# Designing a nanobody against a molybdopterin synthase sulfur carrier subunit

The starting design is a 116-residue nanobody directed at the molybdopterin synthase sulfur carrier subunit from Cyanobacteriota. All structures and outcomes here are model predictions, and experiments might tell a different story.

Target: MPQDRITVTIALFAIYRDAFGVERLEREFPPQTPVKAVLEQLIAERPELAPWRELTDLGIGDGFVPPDTHLRDGDEVVLIPPVSGGSPQPQ

Starting nanobody: QVQLVESGGGLVQPRGSLRLSCAASGFTFSKYRMSWYRQAPGKEREMVSTITASGLATNYSDSVKGRFTISRDNAKNTVYLHMNSLKPEDTAVYYCNAESPTRNPWGQGTQVTVSS

Numbering runs sequentially along each chain, without an antibody scheme. Residues belong to the nanobody unless marked as the target's.

In CDR1, K31 shares a backbone hydrogen bond with target F64, while R33 forms a salt bridge with target D57 and hydrogen-bonds to the backbone of target I80 and P81. CDR2 lies against target E54, L55, D57 and F64. In CDR3, P101 and T102 meet the target loop running from D62 to F64. Each design is compared with the parent sequence, the best one so far.

## 1. Two CDR2 alanines

What does A53->P/A57->S do?

Result: The design underperforms badly in silico, with no reliable pose. A53 has a backbone hydrogen bond to target D57, and A57 rests on target E54. Proline lacks an amide hydrogen and restricts the backbone, so it may break that bond, though the serine could also contribute.

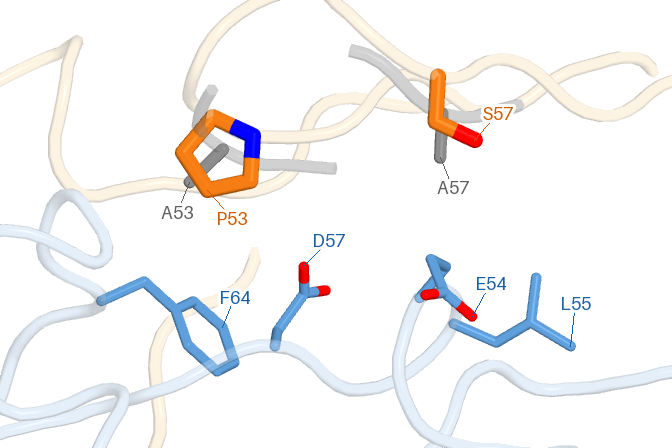
A53->P/A57->S near target E54, L55, D57 and F64, with old side chains gray, new ones orange and target residues blue. Throughout, dashed lines are the polar contacts of just the one model drawn; the text counts only contacts that most of the models share.

## 2. The middle of CDR3

How does S100->Q/P101->V fare?

Result: It falls far below the parent sequence in silico and cannot be placed confidently. S100 only grazes the target, but P101 fits against target D62, G63 and F64. Its ring may hold CDR3 in shape, a job valine does less well.

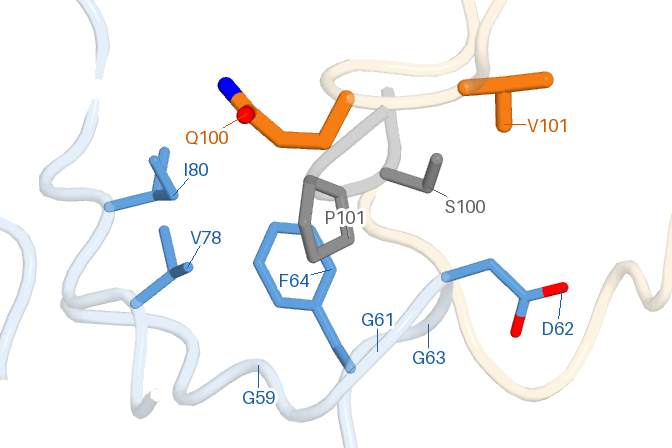
S100->Q/P101->V laid onto the parent pose, near target D62, G63 and F64.

## 3. Two charged residues

What follows from R33->M/E99->Y?

Result: The pair underperforms severely in silico, leaving the pose uncertain. Methionine can reproduce neither R33's salt bridge to target D57 nor its hydrogen bonds to the target backbone. Tyrosine also adds bulk where E99 skims target F64 and I80, so either edit could be responsible.

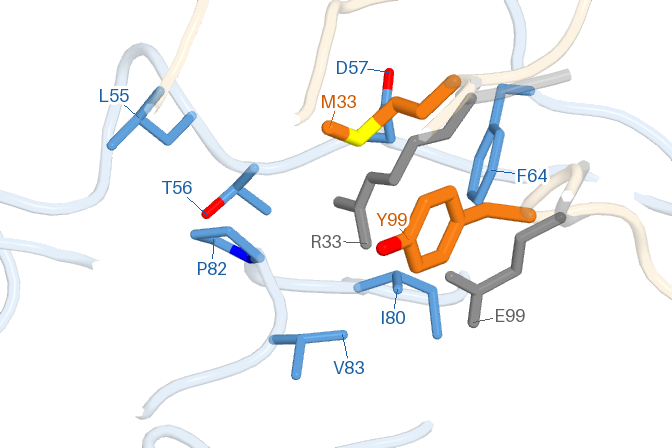
R33->M/E99->Y laid onto the parent pose, near target D57, F64 and I80.

## 4. A charge reversal and a ring

What about K31->E/S54->Y?

Result: This design outperforms in silico and becomes the parent sequence. E31 keeps the lysine's contacts. Where S54 scarcely reached target D57, Y54 lies on target F64, V65 and P66 and hydrogen-bonds to the backbone of that phenylalanine. R33 and S100 gain hydrogen bonds to the backbone of target L55 and D62, respectively. Covering a nonpolar patch with a ring plausibly helps, although the edits are not separated.

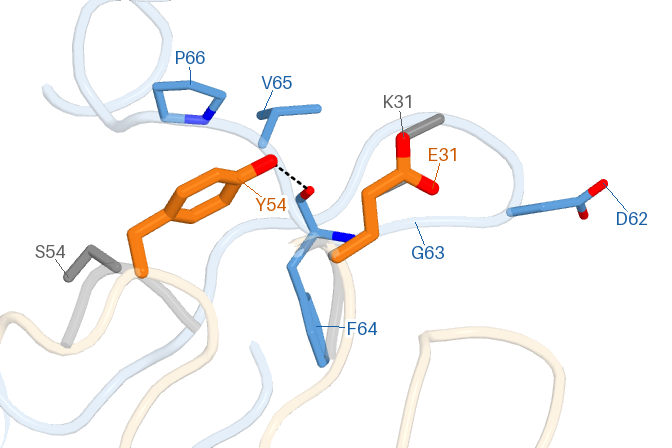
K31->E/S54->Y beside the target loop from D62 to P66.

## 5. The same two positions

How does E31->R/Y54->S compare?

Result: It underperforms in silico. R31 adds a salt bridge to target D62, but serine gives up the tyrosine's contacts, and R33 loses its bond to target L55. This fits the idea that the ring is useful.

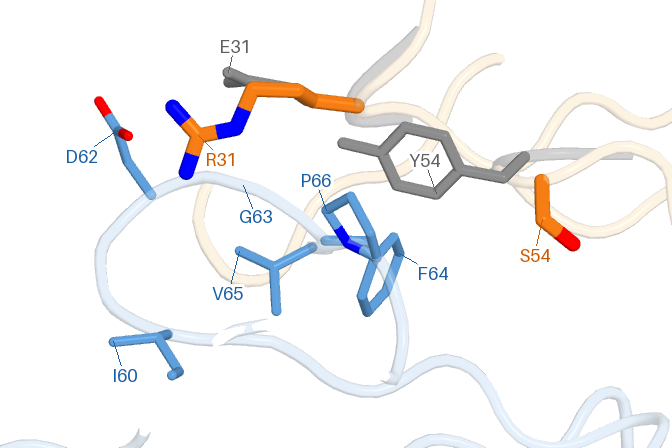
E31->R/Y54->S near target D62, F64, V65 and P66.

## 6. Larger side chains in CDR2 and CDR3

What happens with T58->Y/S100->R?

Result: In silico it underperforms by a wide margin, and no dependable pose emerges. T58 only brushes target L55, Q89 and Q91, whereas S100 hydrogen-bonds to the backbone of target D62. Arginine might seem suited to an acidic loop, but may be too long here.

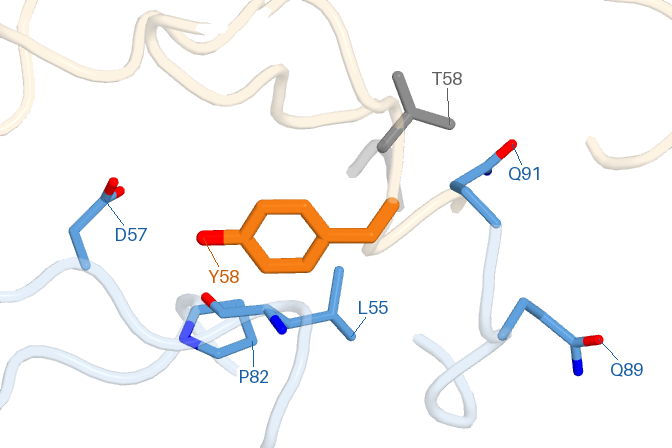
T58->Y laid onto the parent pose, near target L55, Q89 and Q91.

## 7. A lysine and a glycine

Where does E31->K/S100->G land?

Result: The parent sequence outperforms it in silico. K31 makes the same contacts as E31. Glycine, having no hydroxyl, loses the bond to target D62, and T102 leaves that residue too. Y54 gains a backbone bond to target D57, which apparently does not compensate.

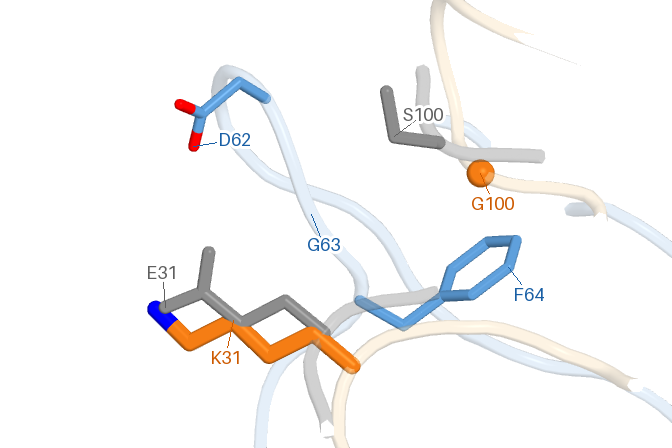
E31->K/S100->G near target D62, G63 and F64.

## 8. Two tyrosines

What comes of Y32->W/Y54->R?

Result: The design underperforms heavily in silico. W32, like Y32, hardly meets the target. R54 retains only target P66 from the tyrosine's patch, while E31, S100 and T102 lose contacts with target G63 or D62. A flexible, charged chain probably covers this surface poorly.

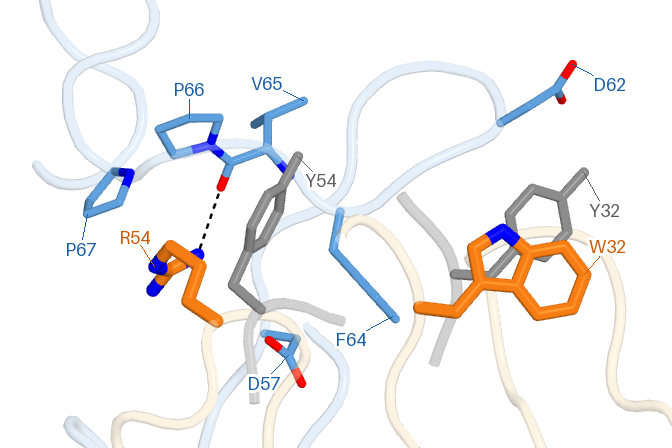
Y32->W/Y54->R near target D62, F64, V65 and P66.

## 9. An arginine and a tyrosine

How does E31->R/T102->Y do?

Result: It underperforms in silico. R31 forms a salt bridge with target D62, Y102 extends to target G61, and Y54 gains contacts. However, R33 loses its packing on target I80 and its bond to target P81, and S100 loses its hydrogen bond. New contacts may come at the expense of existing ones.

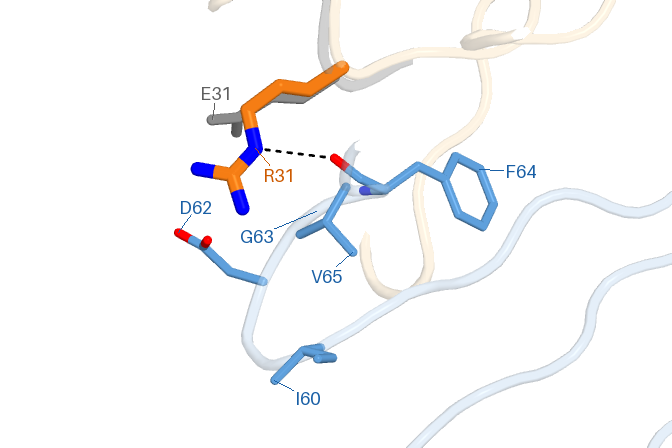
E31->R near target D62, G63 and F64.

## 10. Two methyl groups

What is the effect of A53->G/T58->S?

Result: The trimmed design underperforms in silico. G53 keeps the backbone bond to target D57 but no longer touches target F64, although R33 now does. Position 58 remains peripheral, so the alanine methyl seems the likelier loss.

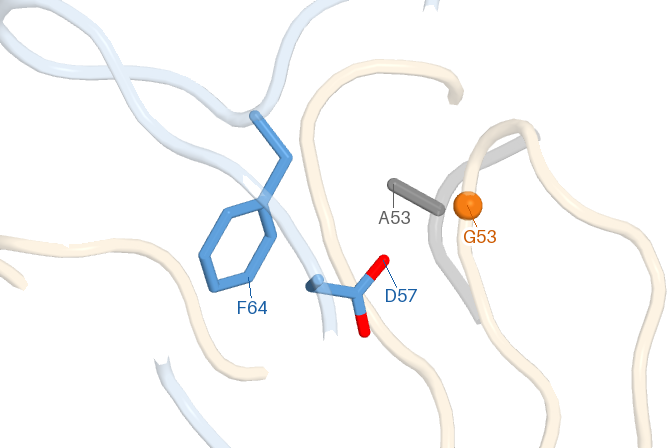
A53->G near target D57 and F64.

## 11. A proline and a glycine

What does E31->P/A57->G bring?

Result: It roughly matches the parent sequence in silico and is not kept. P31 loses the backbone bond to target F64, and R33 and S100 shed contacts. G57 trades packing on target E54 for a backbone hydrogen bond, perhaps offsetting those losses.

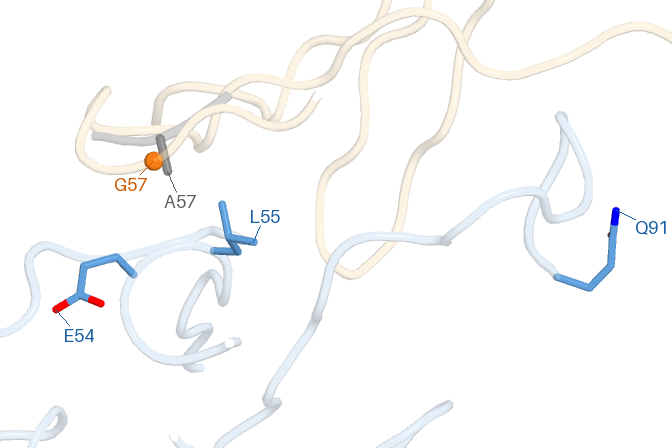
A57->G near target E54, L55 and Q91.

## 12. Neighbors in CDR3

How does P101->K/T102->S turn out?

Result: It underperforms sharply in silico, and the pose shifts. K101 forms a salt bridge with target E76 and bonds to the backbone of target G61, but abandons proline's packing on target D62 to F64. S102 nearly loses target D62. Framework residues now touch target P88, yet the compact original fit appears preferable.

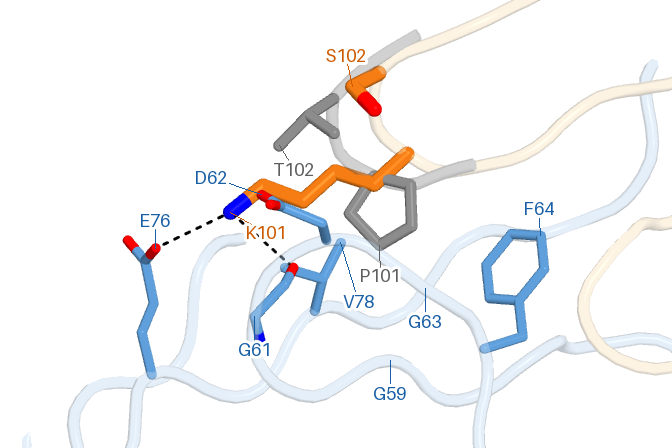
P101->K/T102->S near target G61, D62, F64, E76 and V78.

## 13. Two branched side chains

What should we expect of A57->L/S100->T?

Result: The parent sequence far outperforms it in silico, and its placement is unresolved. Leucine may crowd target E54, where alanine fits. Threonine keeps a hydroxyl, but its methyl could disturb the bond to target D62.

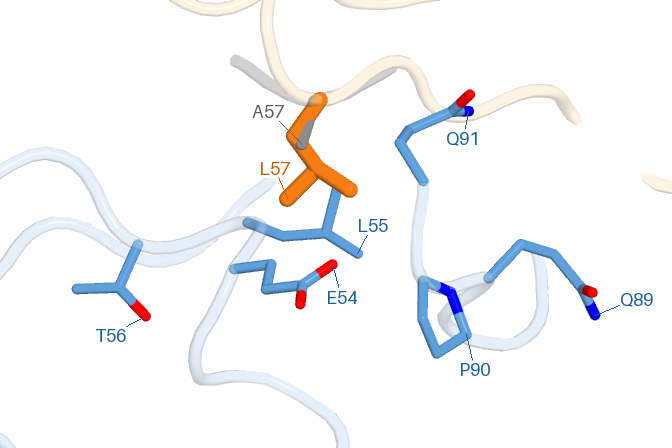
A57->L laid onto the parent pose, near target E54 and L55.

## 14. Long chains in CDR2

And Y54->M/A57->K?

Result: This pair greatly underperforms in silico, without a trustworthy pose. Methionine lacks the flat ring that covers target F64 to P66. Lysine could in principle pair with target E54, but may not fit.

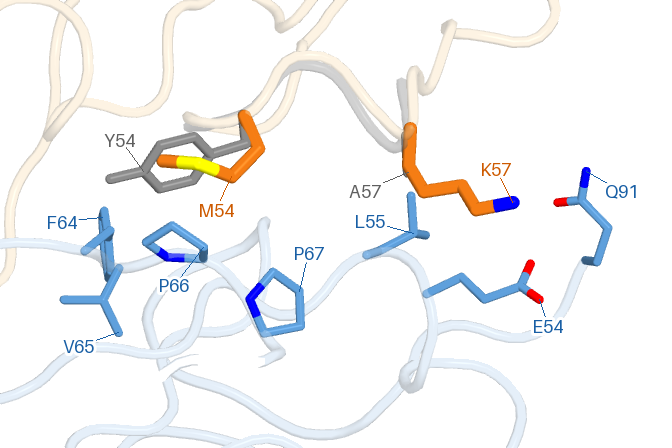
Y54->M/A57->K near target E54, F64, V65 and P66.

## 15. Two threonines

What does T52->D/T58->S change?

Result: The design underperforms markedly in silico, with no settled pose. T52 sits on target L55 and D57, so aspartate would put like charges together. Repulsion is a likely cause, since S58 still allowed a pose in design 10.

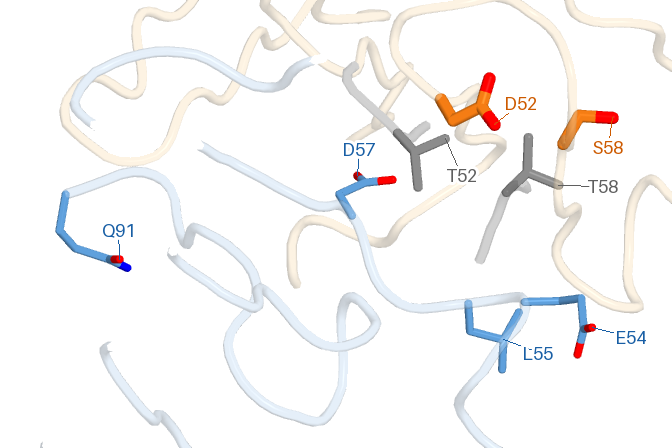
T52->D/T58->S near target E54, L55 and D57.

## 16. A glycine and an isoleucine

How does A53->G/L56->I perform?

Result: It underperforms in silico. Neither residue at 56 contacts the target steadily. G53 again loses target F64, and R33 gains that contact while losing its bond to target L55. Two similar outcomes with G53 suggest the methyl matters.

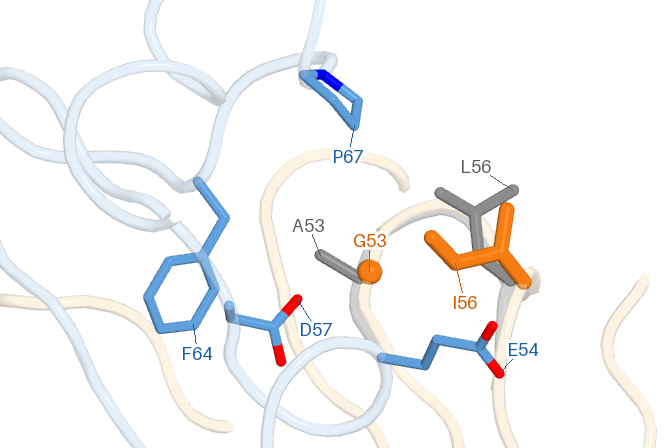
A53->G/L56->I near target D57, F64 and P67.

## 17. An amide and a thioether

What happens with T52->N/P101->M?

Result: In silico, the design underperforms. N52 trades packing on target L55 for a bond to the backbone of target E54. M101 touches the same residues as proline, yet E31 loses its contacts and R33 its bond to target L55. Either edit may alter how the loops sit.

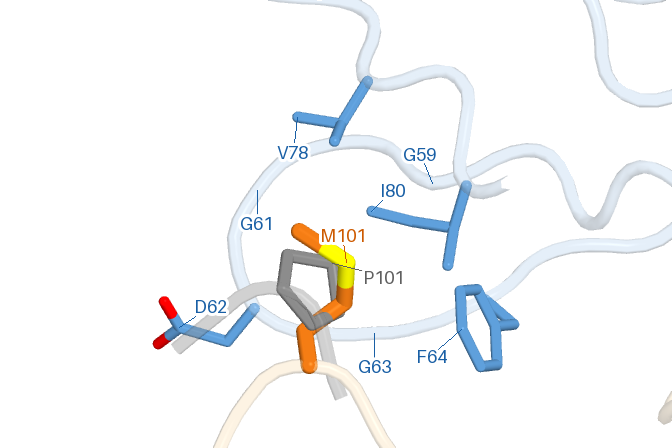
P101->M near target D62, G63, F64 and V78.

## 18. Neighbors in CDR1

What about E31->T/Y32->F?

Result: It performs about level with the parent sequence in silico and is set aside. T31 leaves target G63 but keeps the backbone bond to target F64, and position 32 stays marginal. Neither the glutamate's charge nor the tyrosine's hydroxyl seems essential.

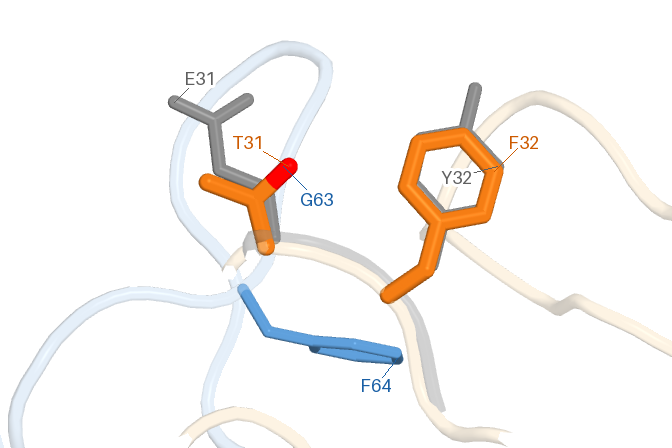
E31->T/Y32->F near target G63 and F64.

## 19. A leucine and a glutamate

Where does L56->G/E99->Q lead?

Result: The design outperforms in silico and becomes the parent sequence. Position 56 still makes no steady contact, and Q99 only skims target F64 and I80, as E99 did. R33 gains packing on target F64 but loses its packing on target I80 and its bond to target P81. These contacts do not explain the gain. Glycine might ease the CDR2 turn, or removing a negative charge might suit this acidic site.

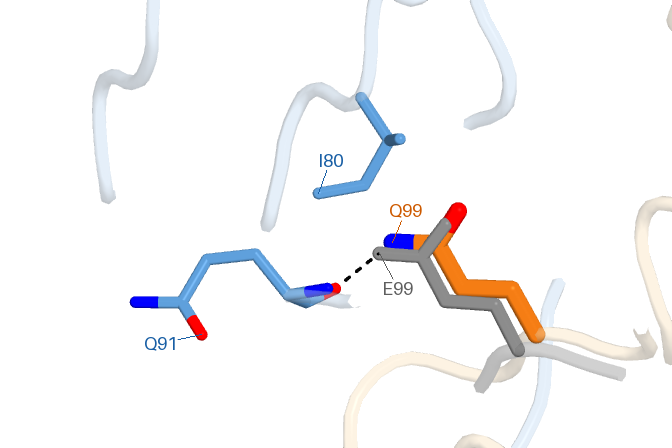
E99->Q near target I80 and Q91.

## What this target wants

The best design is design 19, carrying K31->E/S54->Y/L56->G/E99->Q. It far outperforms the start in silico, and its interface is confidently predicted.

Final nanobody: QVQLVESGGGLVQPRGSLRLSCAASGFTFSEYRMSWYRQAPGKEREMVSTITAYGGATNYSDSVKGRFTISRDNAKNTVYLHMNSLKPEDTAVYYCNAQSPTRNPWGQGTQVTVSS

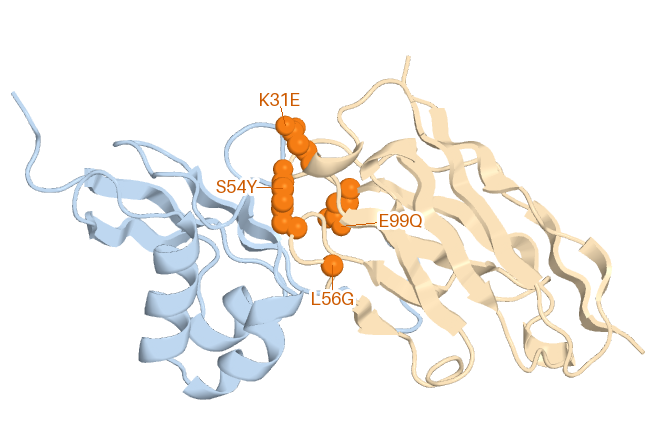
The whole final complex, with the target pale blue, the nanobody pale orange and side chains that differ from the start as orange spheres.

Because edits came in pairs, preferences at single positions are inferences. The predictions favor surrounding target F64 with R33, a small alanine at 53, an aromatic tyrosine at 54 and a compact proline at 101. At target D57, they favor the salt bridge from R33, the backbone bond from A53 and a neutral threonine at 52. Target D62 suits small hydroxyl side chains, serine at 100 and threonine at 102.

Position 57 appears to need alanine or glycine, while 31 is more permissive. G56 and Q99 are favored as a pair, and M47 and N59 complete the modelled interface at target V83 and P82.

The predictions argue against an acid at 52, proline or glycine at 53, bulk at 57 or 100, and replacing R33, Y54 or P101. They also discourage trading close packing for a salt bridge: every design that adds one here underperforms in silico.